A phenylalanine sits in a loop of ribosome-binding factor A from Carboxydothermus hydrogenoformans, between the end of a helix and the start of a strand. That stretch of the target is where our binder, a nanobody, makes its approach. The structures here are computed, as is every verdict on whether a change strengthens, weakens or maintains binding; nothing has been measured.

The target's sequence is: MRVLASHKHERTAQAIKEAVAAIISREVKDPRLGFVSVTKVDLARDLSQAKIYISVYGSEEDKKNSFIALNSAKGFIKGELASRVRLRIMPELYFVEDPSIEYGARIMEILEGLKKEAGENESES

The nanobody starts as: QVQLVESGGGVVQTGDSLMLSCTVSGHISGIRVYGWFRQTPRKQREFVAAINRGSPSTIYGNSVKGRFTVSRDNAKNMVYLRMNSLKPEDTAVYFCAVSEEGSTGGLSADEFDYWGQGTQVTVSS

Co-folded model of the target and the binder:
Amino acid sequence: MRVLASHKHERTAQAIKEAVAAIISREVKDPRLGFVSVTKVDLARDLSQAKIYISVYGSEEDKKNSFIALNSAKGFIKGELASRVRLRIMPELYFVEDPSIEYGARIMEILEGLKKEAGENESES
Amino acid sequence: QVQLVESGGGVVQTGDSLMLSCTVSGHISGIRVYGWFRQTPRKQREFVAAINRGSPSTIYGNSVKGRFTVSRDNAKNMVYLRMNSLKPEDTAVYFCAVSEEGSTGGLSADEFDYWGQGTQVTVSS
Repeated sequence: MRVLASHKHERTAQAIKEAVAAIISREVKDPRLGFVSVTKVDLARDLSQAKIYISVYGSEEDKKNSFIALNSAKGFIKGELASRVRLRIMPELYFVEDPSIEYGARIMEILEGLKKEAGENESES
Repeated sequence: QVQLVESGGGVVQTGDSLMLSCTVSGHISGIRVYGWFRQTPRKQREFVAAINRGSPSTIYGNSVKGRFTVSRDNAKNMVYLRMNSLKPEDTAVYFCAVSEEGSTGGLSADEFDYWGQGTQVTVSS
């Protein structure tokens, strides 16, 4: 309806995406969780729900186990999200498979290799 | 608090195979990912492979995919890198590393918390 509401809505969705990705990476400690990426957040206009699109590297079993882990951690993720993103209401989170990632997975692997080859390392002390 | 010791490096010929081992000890309960990196004098540290501690999920750098296999033995707290079809370009110091971060984001050296001292692999033509 309003262009200004659309821009704020998009910024909120992006903030949720970034926060959820960090929480999954650093705070979710379920051993069933594989190598995953948060690719997109689709936030309802009324903030009632957020679809968190997940790409999982590996087999169908890796995917199954990763979604079990994410759904088991949903309450924890919501709690951490509340402390990191200012929201008037906390949306219900739905973790969904990103159907488009299989088409782009080969390209992502190439880009990751180029990034790693050019990247900095700082582990020595 | 966590110690890593690599072994199995050496001098081999192009086309040979070699297996590296890494013993992980100390306070390992928070560890989520085992990784292998390599360093040459002319390039920055390059990601080689990673494996989840709690699942069979693996990921490989593009330069080694199809030739290298990462595996682990959780009962012995050991991580392995089997390197097949070695090329002179694989000549490097290989580092074992561990991360307390699980499933998303980077597999860059920045994301790994503890590092071994490295083992030299030299592949002659």

Residues are numbered sequentially along each chain, without an antibody numbering scheme. The phenylalanine is target Phe35, and at the outset the binder's Val33, Ala50, Asn52, Ser57, Ile59 and Leu107 all rest against it. Nearby, binder Glu101 forms a salt bridge with target Arg26. Each trial alters the best design so far, which we call the reference, and is judged against it.

What happens if a CDR3 glycine acquires a hydrophobic side chain, as in G102L? Predicted affinity is higher. The glycine offered a backbone hydrogen bond to target Ser25; leucine still bonds to that residue and also packs against target Leu33. The pose shifts, separating binder Ala50 from target Phe35 and binder Thr104 from target Val36, but the new nonpolar contact plausibly outweighs those losses. Leu102 enters the reference.

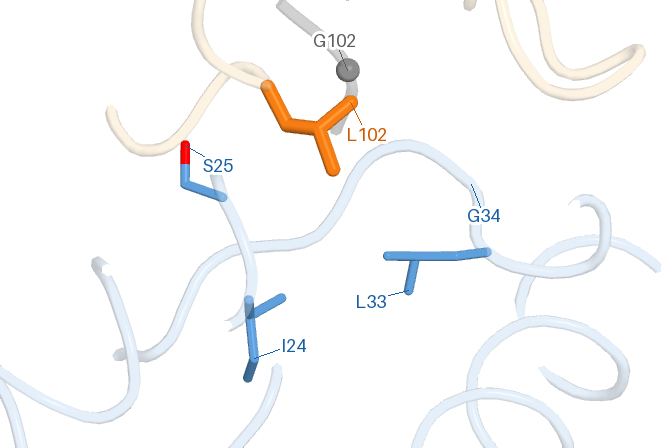
G102L near target Ile24, Ser25, Leu33 and Gly34, with the old side chain gray, the new one orange and target residues blue, as in all the close-ups. These views use one predicted model apiece and draw its polar contacts as dashes; the discussion ignores those that don't recur across predictions.

How does the binder respond to N52K, in CDR2? This substitution is expected to hurt. Asn52 hydrogen-bonds to the backbone of target Leu33 while lying against Phe35. With lysine, no reliable pose emerges, so there are no new contacts to inspect. A long, charged chain may be a poor substitute for a compact amide so close to the target loop. We keep asparagine.

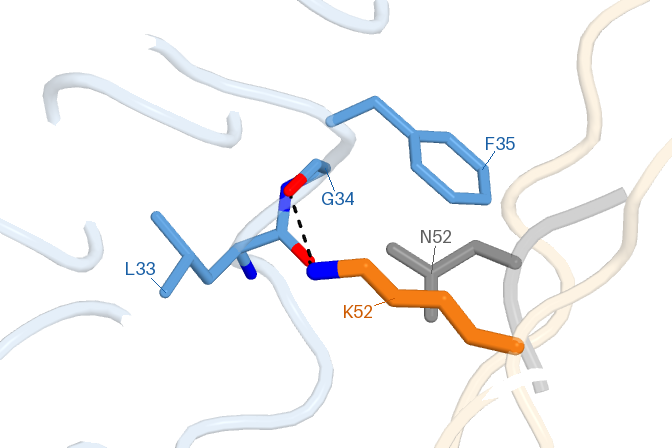
N52K beside target Leu33, Gly34 and Phe35.

What about removing a small CDR2 side chain with S57G? The result is a poorer predicted binder. Serine packs on target Phe35 and hydrogen-bonds to target Asp62, whereas glycine only grazes the ring and loses the bond. Those losses, perhaps with added loop flexibility, could account for the decline. Ser57 stays.

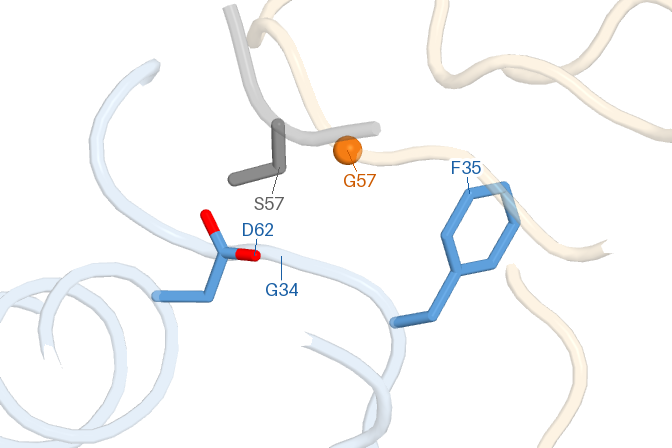
S57G with target Gly34, Phe35 and Asp62.

Does exchanging one hydrophobic residue for another in CDR3, L107M, make a difference? Predicted affinity is about the same. In the current reference, Leu107 no longer has a consistent partner on the target. The more flexible methionine reaches target Tyr57, but a new contact need not bring a net gain, and the reference is unchanged.

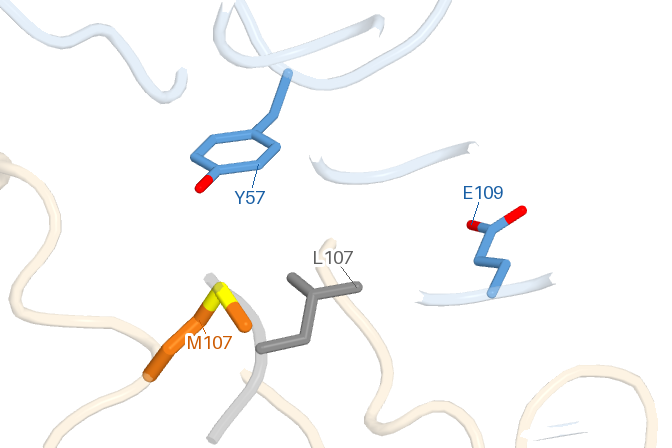
L107M with target Tyr57 and Glu109.

Suppose we put an amide into CDR2 with G54N: what follows? The variant is a better predicted binder. Gly54 merely brushes target Pro31, while asparagine packs against target Lys29, and the pose adjusts. A modest polar side chain may suit this charged part of the loop, though the shift in pose could also contribute. Asn54 is carried forward.

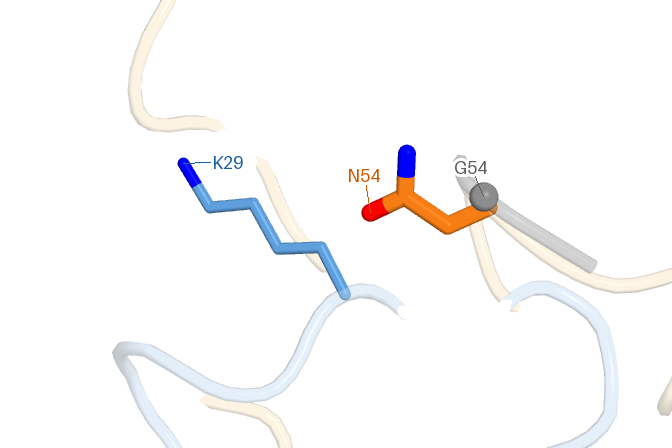
G54N beside target Lys29.

What if N52T in CDR2 is paired with L102G, which restores the CDR3 glycine? Predicted affinity is far lower, and the complex cannot be modelled with confidence. In the reference, Asn52 bonds to the backbone of target Leu33 and touches Phe35, while Leu102 bonds to Ser25 and packs on Ser25, Leu33 and Phe35. Threonine has a shorter reach than asparagine, and glycine has no side chain to pack. Both may matter, but this trial cannot divide the blame. Neither is kept.

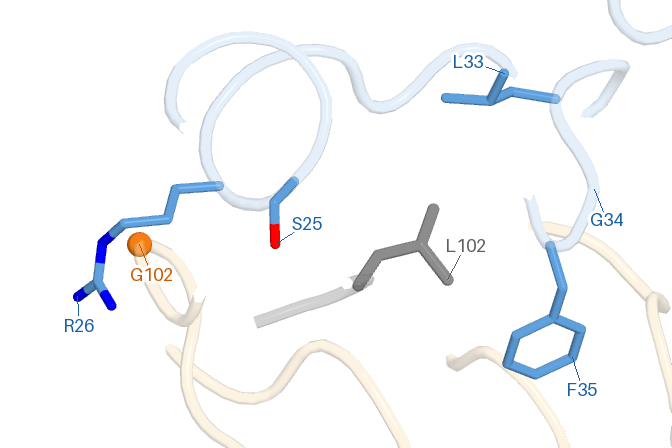
L102G, with the variant laid onto the earlier design's pose, near target Ser25, Arg26, Leu33, Gly34 and Phe35.

How does leucine fare in place of another CDR3 glycine, in G106L? It is expected to help. Gly106 makes no lasting contact with the target, but leucine settles against target Phe35. An aliphatic side chain on an aromatic ring can shield nonpolar surface from water, which is the likely benefit. The reference now includes Leu106.

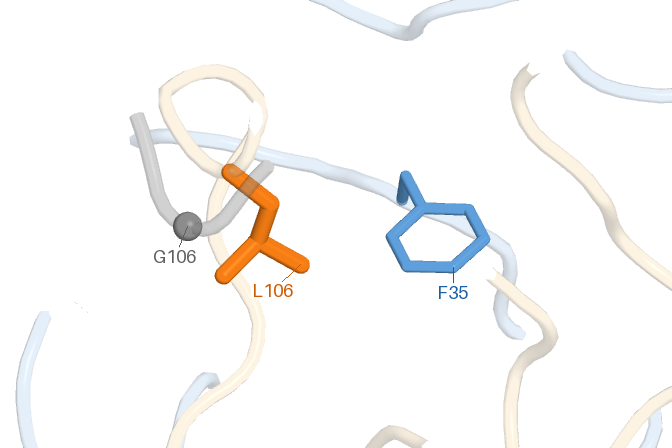
G106L next to target Phe35.

What comes of adding a hydroxyl to a CDR3 ring through F112Y? Predicted affinity rises. Neither phenylalanine nor tyrosine touches the target consistently, so the contacts do not explain this result. An effect on the nanobody's own loop is possible but unproven. We adopt Tyr112.

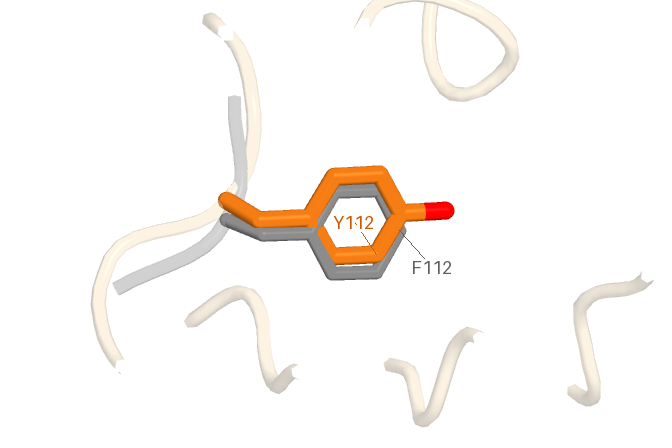
F112Y, with no target residue close enough to be drawn.

Now take two charged residues together, N52K in CDR2 and T104D in CDR3: how does the design do? It is a far poorer predicted binder. By this stage, Thr104 packs on Val36, Ser37, Ser55 and Val56 in the target's strands and hydrogen-bonds to Ser37. Aspartate retains only packing on Ser37, and a carboxylate may be costly to accommodate beside valines. Lys52 keeps the bond to the backbone of target Leu33 and packs along the loop, but lacks the bond that Asn52 now makes to Gly34.

The pose also moves. Binder Asn54 leaves target Lys29 and binder Ser55 loses its bond to target Leu33, although binder Leu102 gains contact with Phe35. Since N52K alone was already expected to hurt, we cannot say how much is due to aspartate. Both substitutions are dropped.

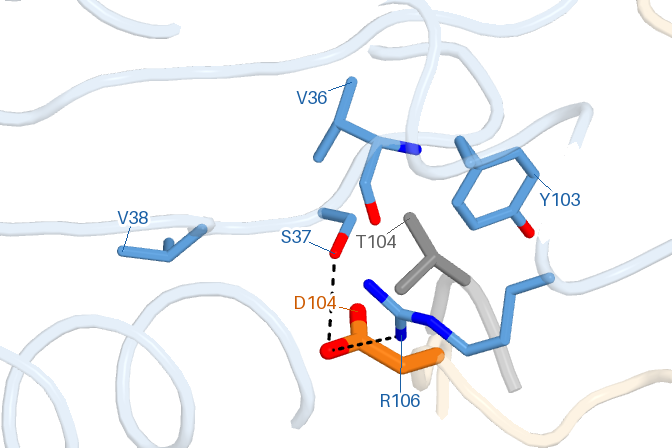
T104D, with the old binder laid onto the new pose, near target Val36, Ser37, Val38, Tyr103 and Arg106.

What does an aromatic residue do in CDR1, with R32Y? Predicted affinity falls a long way. Arg32 hydrogen-bonds to the backbone of target Ser25, Arg26 and Val28, where the helix gives way to the loop. Tyrosine bonds to the backbone of Arg26 and Glu27 and packs on Ser25, Arg26 and Lys29, while binder Leu102 picks up Phe35, so contacts are still plentiful. However, the carbonyls at a helix end welcome a positive group that can donate several hydrogen bonds, and a neutral hydroxyl probably cannot do the same job. Arg32 remains.

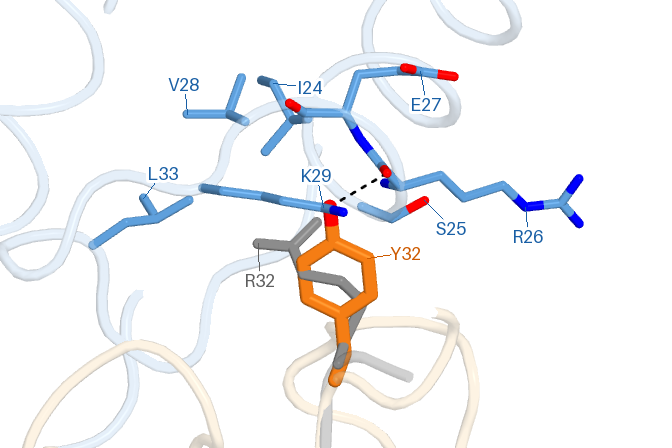
R32Y among target Ile24, Ser25, Arg26, Glu27, Val28, Lys29 and Leu33.

Where do we land by combining L102I and L107M in CDR3? The pair is expected to help. Isoleucine preserves the backbone hydrogen bond to target Ser25 and trades leucine's packing on Ser25 and Leu33 for packing on Phe35. Position 107 has no stable target contact before or after. L107M alone made little difference in an earlier reference, which points toward isoleucine, but L102I is not tested by itself. Both go into the reference.

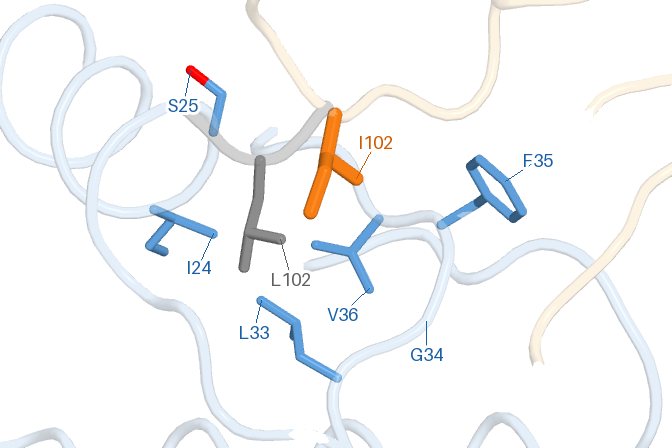
L102I with target Ile24, Ser25, Leu33, Gly34, Phe35 and Val36.

Binder Ile59, in CDR2, lies against two aromatic residues, so what does I59F do? Predicted affinity is lower. Phenylalanine has the same partners as isoleucine, target Phe35 and Tyr57, so the contacts alone give no reason. Perhaps a large, flat ring fits between them less comfortably than a branched aliphatic chain. We retain Ile59.

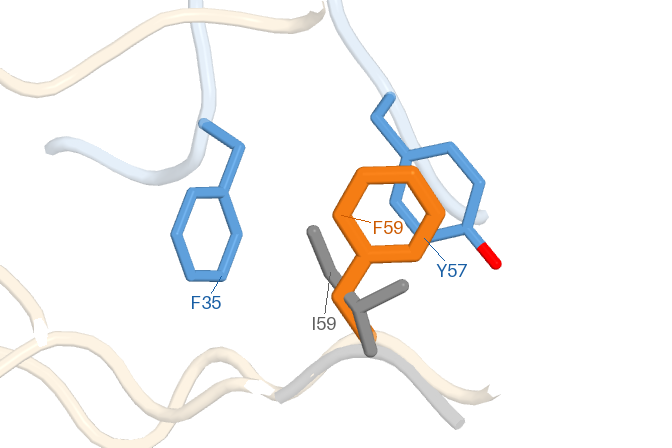
I59F with target Phe35 and Tyr57.

Does the extra methyl group of S29T, in CDR1, matter? Predicted binding is essentially unchanged. Serine and threonine both only skim target Lys29, so the methyl seems to have little to press against. The reference keeps serine.

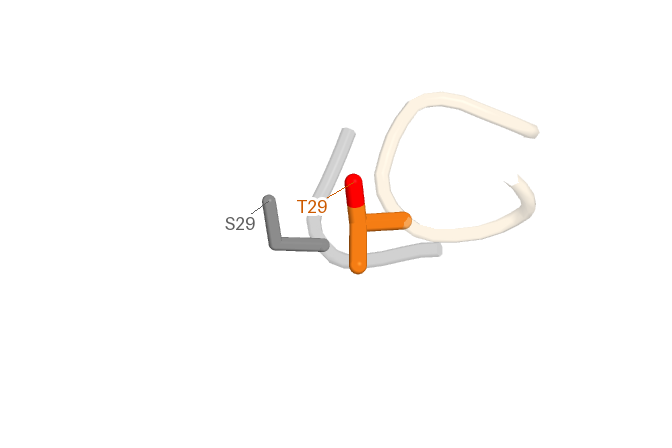
S29T, with no target residue near enough to appear.

And what of I51M, at the beginning of CDR2? It is expected neither to help nor to hurt appreciably. Isoleucine makes only glancing contact with target Phe35, and methionine does likewise despite its longer reach. Ile51 is left in place.

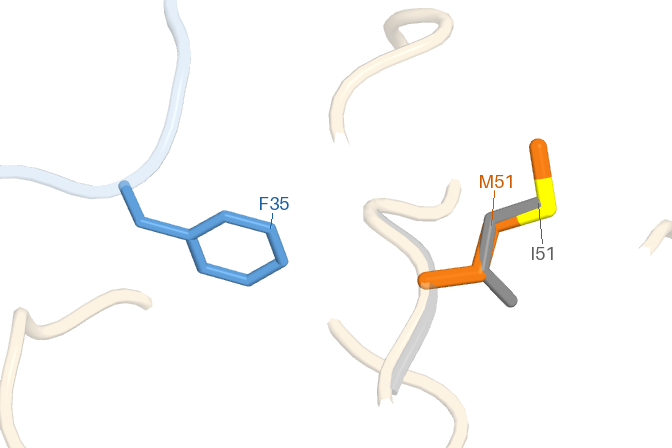
I51M near target Phe35.

What is the effect of removing a CDR3 negative charge with E100Q? Predicted affinity stays about level. Glutamate and glutamine are both at the fringe of target Ser25 and Arg26. The salt bridge to that arginine belongs to the neighboring binder Glu101, which may be why the charge at position 100 counts for so little. Glutamine is not adopted.

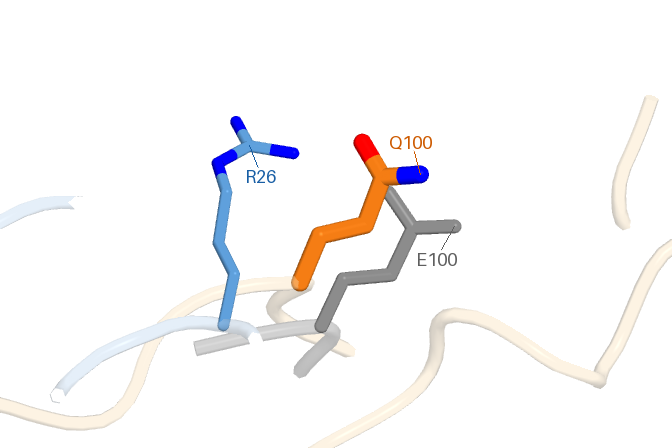
E100Q near target Arg26.

The best design overall therefore carries G54N, G102I, G106L, L107M and F112Y. It is a far better predicted binder than the starting nanobody, and its interface is modelled with confidence.

Its sequence is: QVQLVESGGGVVQTGDSLMLSCTVSGHISGIRVYGWFRQTPRKQREFVAAINRNSPSTIYGNSVKGRFTVSRDNAKNMVYLRMNSLKPEDTAVYFCAVSEEISTGLMSADEYDYWGQGTQVTVSS

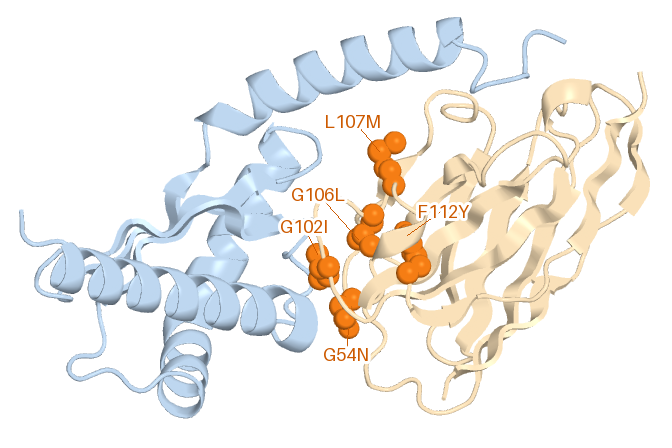
The whole final complex, with the target pale blue, the binder pale orange and the side chains that differ from the start shown as orange spheres.

So what does this target want from a binder? The predictions favor surrounding target Phe35 with aliphatic side chains, here the binder's Val33, Ile59, Ile102 and Leu106, with the small Ser57 alongside. They also favor hydrogen bonds to the target's backbone: from binder Arg32 at the helix end, from Asn52 and Ser55 along the loop at Leu33 and Gly34, and from the main chain of position 102 to Ser25. Around this core, binder Asn54 rests on target Lys29, Glu101 pairs with Arg26, and the small, neutral Thr104 fits against the strands. Tyr112 is favored too, for reasons the interface does not reveal.

The predictions argue against aromatic replacements at binder positions 32 and 59, lysine at 52, and glycine at 57, 102 or 106. Threonine at 52 and aspartate at 104 are suspect, though each is seen only alongside another substitution. Conservative changes at the peripheral positions 29, 51, 100 and 107 are expected to do little on their own.